# Designing a nanobody against a Bacillaceae glutaredoxin family protein

The target is a glutaredoxin family protein from Bacillaceae, possibly one domain of it. Its site spans helices, strands and loops, mixing acidic and hydrophobic side chains.

Target sequence: MKQQLTLYSKQNCHLCEVAKEELEKVKKQIGCSYEEIDIYENDELLELYGLMIPVVQYNGEIIQYGQITHHAITSFLNNGT

Starting nanobody: QVQLVESGGGVVQTGDSLMLSCTVSGHVDSRLPRGWFRQTPRKQREFVAAINYNGYVEIYGNSVKGRFTVSRDNAKNMVYLRMNSLKPEDTAVYFCAVHSRRDGGFFYEKYYKYWGQGTQVTVSS

Here is the predicted structure of the unmutated complex.
Amino acid sequence: MKQQLTLYSKQNCHLCEVAKEELEKVKKQIGCSYEEIDIYENDELLELYGLMIPVVQYNGEIIQYGQITHHAITSFLNNGT
Amino acid sequence: QVQLVESGGGVVQTGDSLMLSCTVSGHVDSRLPRGWFRQTPRKQREFVAAINYNGYVEIYGNSVKGRFTVSRDNAKNMVYLRMNSLKPEDTAVYFCAVHSRRDGGFFYEKYYKYWGQGTQVTVSS
């Protein structure tokens, strides 16, 4: 079972900073880590996610975007199996 | 092989509600998102709403946010669009579609690979 989330973000993004804080809570609460990807590294990522950032993805699927909350992420991980 | 059929369109008055349905038939990956677009004769096709396979992610265009609700019933292979507080500006042909990816690119029609023929919604002032 893969236990890693993906955060699509950019620099100078307040909501992305909030998202990282929320994902740190997820890691502390249930041990699920995350990888951060800057969408400006790839033009395809900009097109796919640029209007939605920050985006939290698990197993190739978006589970939350924009306003990220650890409650929603934890709820998905506990119930979305 | 894959067919999408919209229904529920019609003529309504400003302020009315209407629900569109879309039946998806044929062999399609159930994990692909579904979307709604709309088209007027003088504008490009506009993104309306999208929903991922389990319903946790609902995405709306700015012009409909707060008024429209997208949902899906995977057991019936159907997708719905409930439209509240309709305005004359909502007059359009509404299309349902199946996305080509599991996520990302929801706003752009180029990422949707199967389309219905559309259903007309006309909102009178």

None of these binders has been made or assayed, so all structures and binding effects are predictions. Numbering runs sequentially along each chain, without an antibody scheme. Each step mutates the template, the best nanobody so far, and is compared with it.

## Step 1

What do V57→G in CDR2 and Y111→E in CDR3 do?

Prediction: The variant is predicted to bind worse. V57 rests against target I62, I63 and Y65, while Y111 hydrogen-bonds to target E47 and covers L48. No reliable pose emerges, but glycine probably sacrifices packing and glutamate may repel E47.

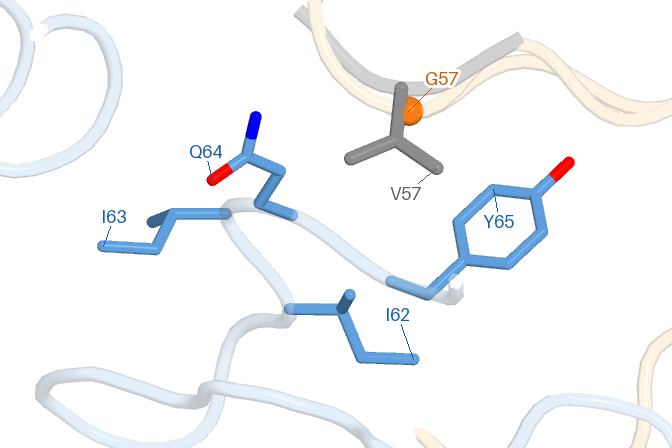
V57→G is overlaid on the template's pose near target I62, I63 and Y65, with the old residue gray, the new orange and the target's blue. Dashes in these pictures mark polar contacts in a single prediction; the discussion ignores those that don't recur across predictions.

## Step 2

How do R102→H and F106→Y in CDR3 fare?

Prediction: Worse binding is predicted. R102 only grazes target E61, whereas F106 lies against target M52 and I62. An added hydroxyl may suit that greasy patch poorly, though the variant's placement is uncertain.

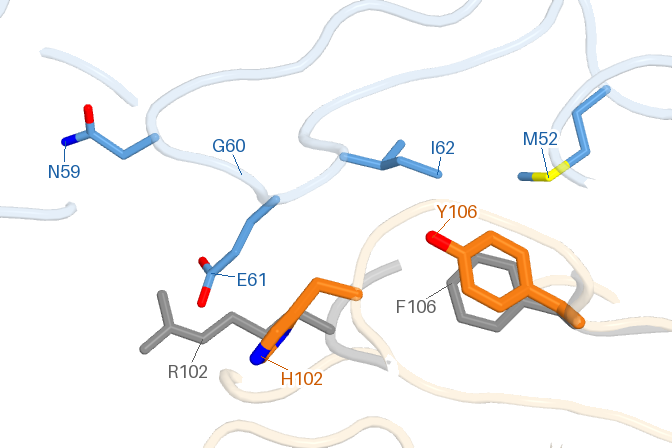
R102→H and F106→Y are overlaid on the template's pose near target M52, E61 and I62.

## Step 3

What follows from D103→L and G104→I in CDR3?

Prediction: This design is predicted to bind far worse. D103 hydrogen-bonds to target Y49, Q57 and the I62 backbone, and G104 skims target L48 and Y49. Leucine's side chain cannot make those bonds, and isoleucine may crowd the loop, but no dependable pose confirms this.

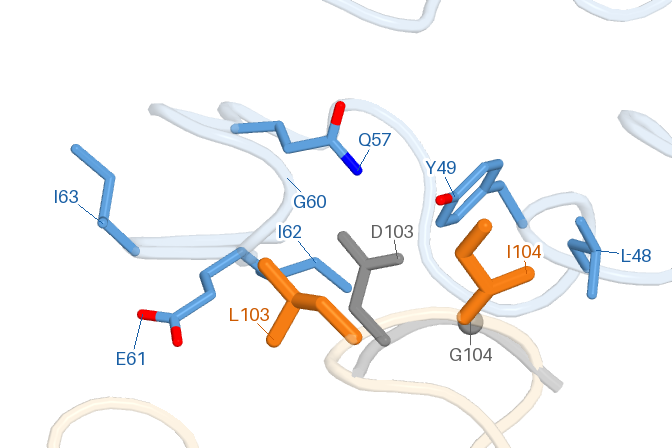
D103→L and G104→I are overlaid on the template's pose near target L48, Y49, Q57 and I62.

## Step 4

What about Y56→A in CDR2 with F107→W in CDR3?

Prediction: Binding is expected to be far worse. Y56 leans on target F76, and F107 on target L51 and M52. The new arrangement is unresolved; alanine may be too small for its patch, or tryptophan too large.

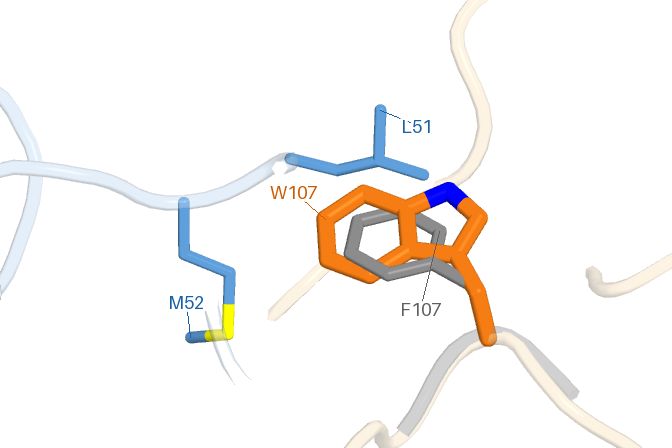
F107→W is overlaid on the template's pose beside target L51 and M52.

## Step 5

How do N52→Q and N54→H in CDR2 affect binding?

Prediction: The variant is predicted to bind better and becomes the template. Q52 loses the hydrogen bond N52 makes to the target's I62 backbone. However, H54 hydrogen-bonds to target E61 and packs against F76, both of which N54 scarcely reaches. The polar ring's gains plausibly outweigh the loss.

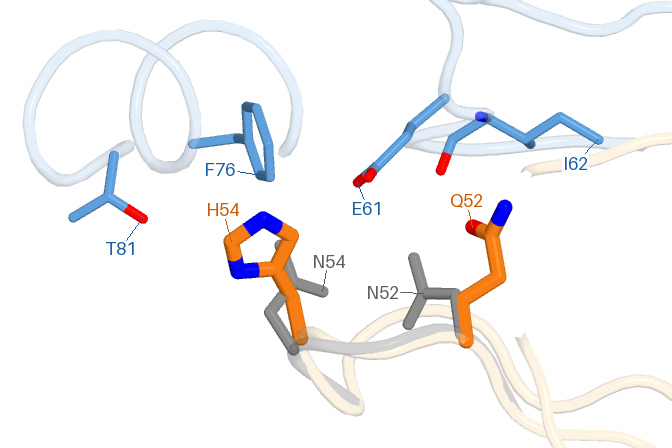
N52→Q and N54→H appear with target E61, I62 and F76.

## Step 6

What happens with Y108→R and Y111→L in CDR3?

Prediction: Far worse binding is predicted. Both tyrosines lie against target E47, and Y111 also hydrogen-bonds to it and contacts target L48. The variant cannot be placed confidently, but losing two rings and that bond may be responsible.

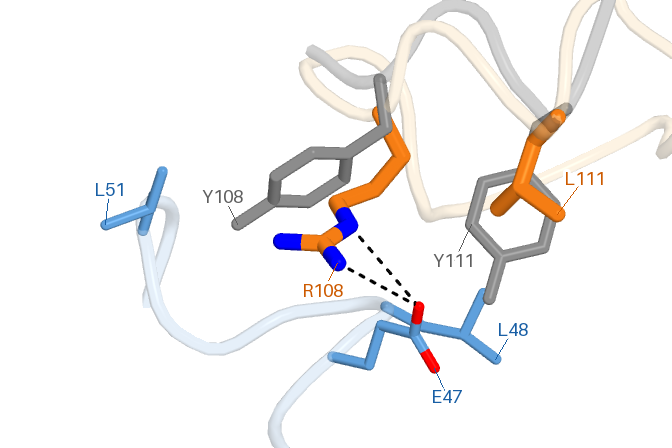
Y108→R and Y111→L appear with target E47, L48 and L51.

## Step 7

Where do E58→A in CDR2 and D103→S in CDR3 lead?

Prediction: The design is predicted to bind better, and both mutations are carried forward. S103 keeps aspartate's hydrogen bonds to target Y49 and Q57 with less packing, while position 58 loses its backbone bond to target Y65. Binder Q52 gains packing on target E61, and the Y53 and H54 backbones now bond to it. Removing negative charge near this acidic surface may help.

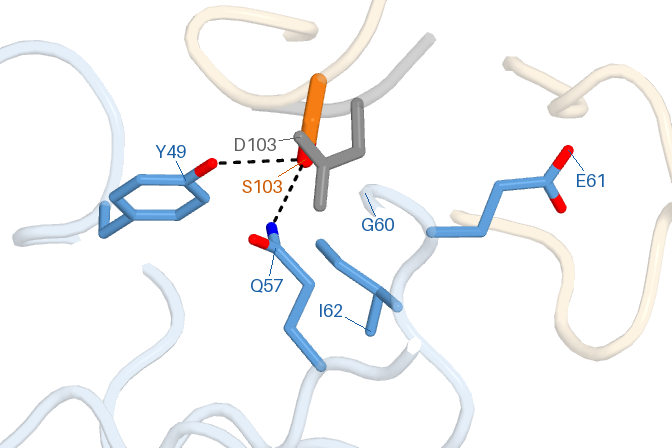
D103→S appears with target Y49, Q57 and E61.

## Step 8

What do G104→S and Y111→D in CDR3 do?

Prediction: They are predicted to make binding far worse. G104 sits close to target L48 and Y49, and Y111 engages target E47 and L48. Serine may lack room and aspartate may repel E47, although no trustworthy pose is available.

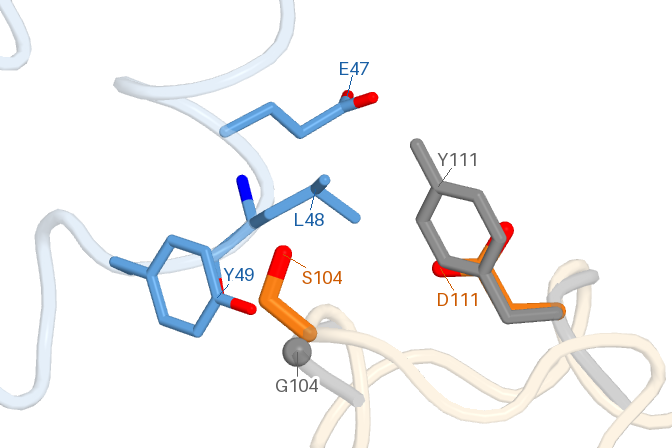
G104→S and Y111→D are overlaid on the template's pose near target E47, L48 and Y49.

## Step 9

How do Y53→S in CDR2 and G105→R in CDR3 fare?

Prediction: This variant is predicted to bind far worse. Y53 and G105 hydrogen-bond through their backbones, to target E61 and the L48 backbone respectively. The new contacts are uncertain, but arginine could obstruct the close approach that glycine allows.

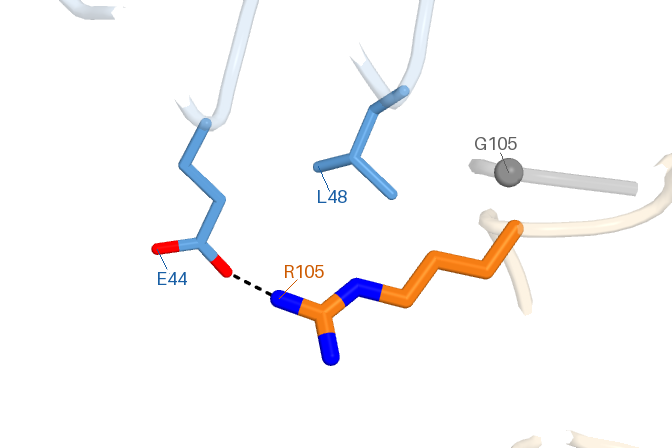
G105→R appears with target E44 and L48.

## Step 10

What results from Y53→F in CDR2 and K110→R in CDR3?

Prediction: Modelled binding is worse. R110 preserves the salt bridge to target E47, but F53 loses the backbone bond to target E61. Binder Y56 also stops packing on target E61, I63 and F76. These CDR2 losses may outweigh the backbone bond A58 gains to target Y65.

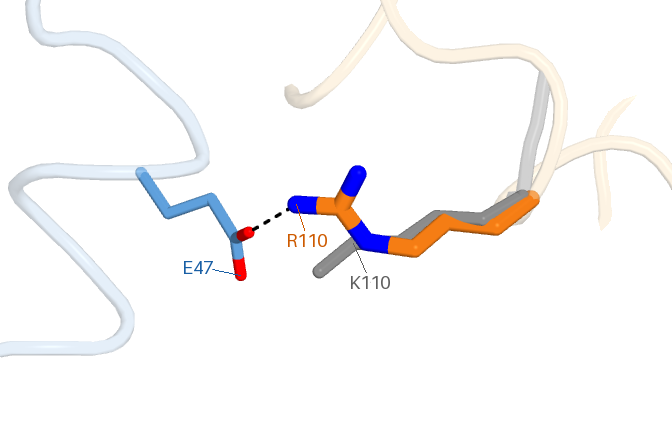
K110→R appears beside target E47.

## Step 11

What about G104→L and F106→N in CDR3?

Prediction: The pair is predicted to make binding far worse. Leucine adds bulk beside target L48 and Y49, while asparagine replaces the ring covering target M52 and I62. With no settled pose, crowding and lost hydrophobic contact remain inferences.

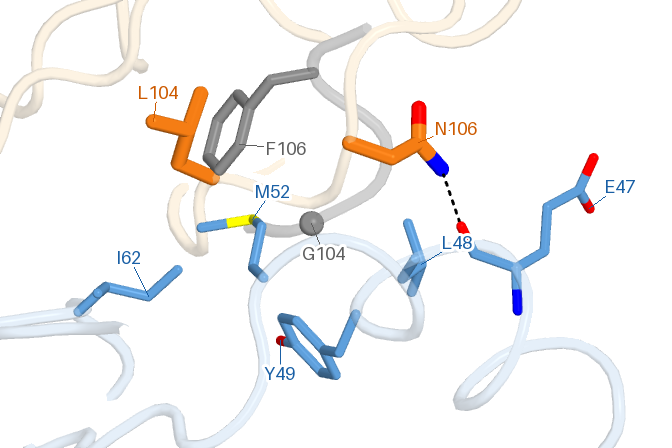
G104→L and F106→N appear with target L48, Y49, M52 and I62.

## Step 12

How does binding respond to I59→A in CDR2 and F106→E in CDR3?

Prediction: It is expected to be worse. A59 still touches target Y65 but loses M52, and E106 hardly reaches target M52 and I62. Binder R31 gains a salt bridge to target E61, while binder positions 52 to 54 lose contacts there. Uncovering M52 is a likely cost.

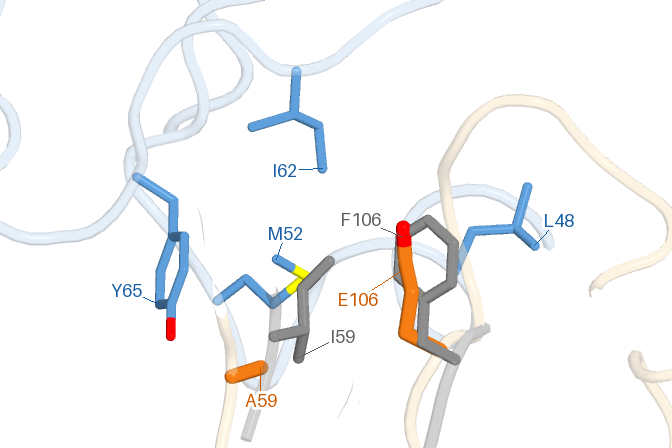
I59→A and F106→E appear with target M52, I62 and Y65.

## Step 13

What follows from Y53→N in CDR2 and R101→G in CDR3?

Prediction: The design is predicted to bind worse. Glycine gives up R101's salt bridge to target E44 and its packing on L48, plausibly the main loss. Binder positions 53 and 54 also lose their backbone bonds to target E61.

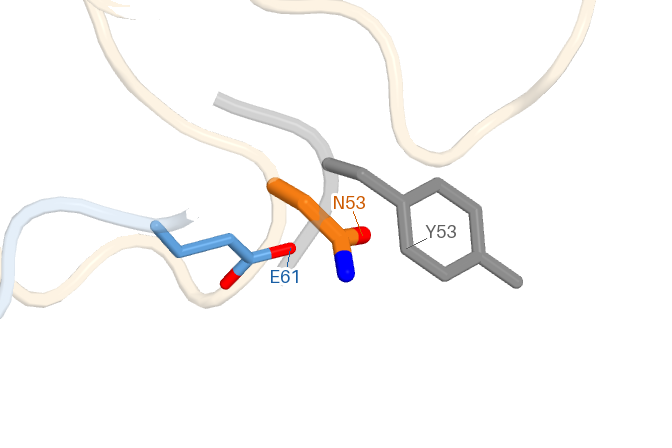
Y53→N appears beside target E61.

## Step 14

What do Q52→M in CDR2 and G104→A in CDR3 do?

Prediction: Far worse binding is predicted. M52 still packs on target I62 but lacks glutamine's bond to its backbone, and neighboring binder residues lose contacts with target E61. A104 touches target L48 and Y49 more than glycine does, which may reflect crowding.

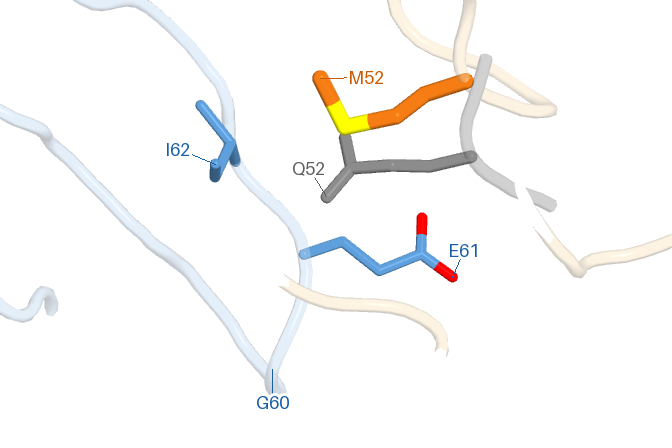
Q52→M appears with target G60, E61 and I62.

## Step 15

How do Y53→G in CDR2 and R101→K in CDR3 fare?

Prediction: This variant is predicted to bind better and becomes the template. K101 retains the salt bridge to target E44 and the packing on L48. G53 loses the backbone bond to target E61, H54 loses one bond there, and Y56 sheds some packing. In exchange, H54 gains contact with target F76 and a bond to the I62 backbone, and A58's backbone bonds to target Y65. Glycine may let CDR2 settle differently.

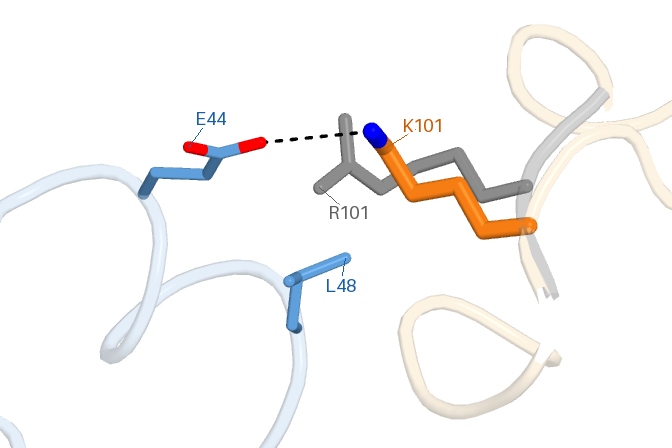
R101→K appears with target E44 and L48.

## Step 16

What happens with H54→F in CDR2 and G105→Y in CDR3?

Prediction: The design is predicted to bind far worse. H54 contacts target E61, I62 and F76, and G105 bonds to the target's L48 backbone. The pose is uncertain, but phenylalanine lacks histidine's polar atoms, and tyrosine may force the backbones apart.

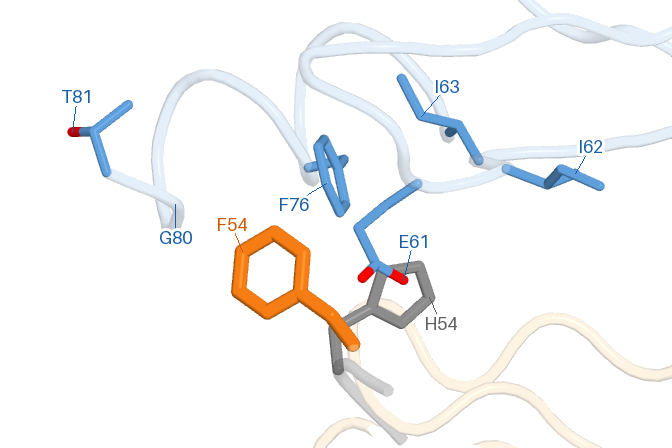
H54→F appears with target E61, I62 and F76.

## The resulting design

The best design comes from step 15 and is predicted to bind far better than the start. It carries N52→Q, Y53→G, N54→H, E58→A, R101→K and D103→S.

Final sequence: QVQLVESGGGVVQTGDSLMLSCTVSGHVDSRLPRGWFRQTPRKQREFVAAIQGHGYVAIYGNSVKGRFTVSRDNAKNMVYLRMNSLKPEDTAVYFCAVHSKRSGGFFYEKYYKYWGQGTQVTVSS

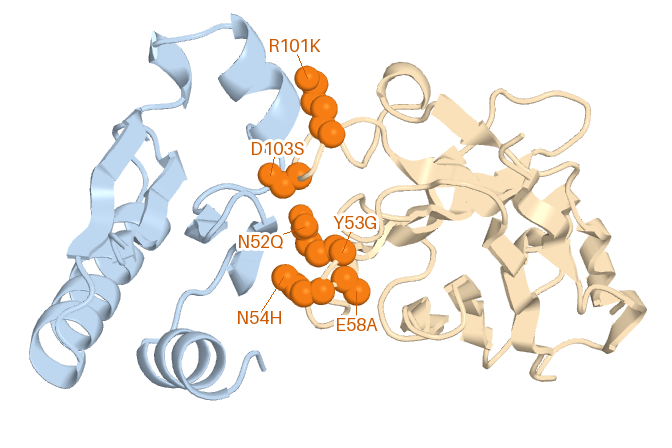
The whole complex shows the target in pale blue and the binder in pale orange, with mutated side chains as orange spheres.

## What this target wants

Every step pairs two mutations, so single-position preferences are inferences.

In CDR2, the predictions favor polar side chains that also pack: Q52 and H54 along target E61 and I62. Hydrophobic binder residues Y56, V57 and I59, with F106 and F107 in CDR3, cover target F76, I62, I63, Y65, M52 and L51.

In CDR3, they favor positive charges at 101 and 110 facing target E44 and E47, tyrosines at 108 and 111 against target E47, and a small, neutral hydrogen-bonding residue at 103 for target Y49 and Q57.

Glycine appears best at binder positions 104 and 105, since every variant replacing either is predicted to bind far worse. The predictions also argue against trimming the hydrophobic contacts, making 106 more polar, or putting an acid at 111.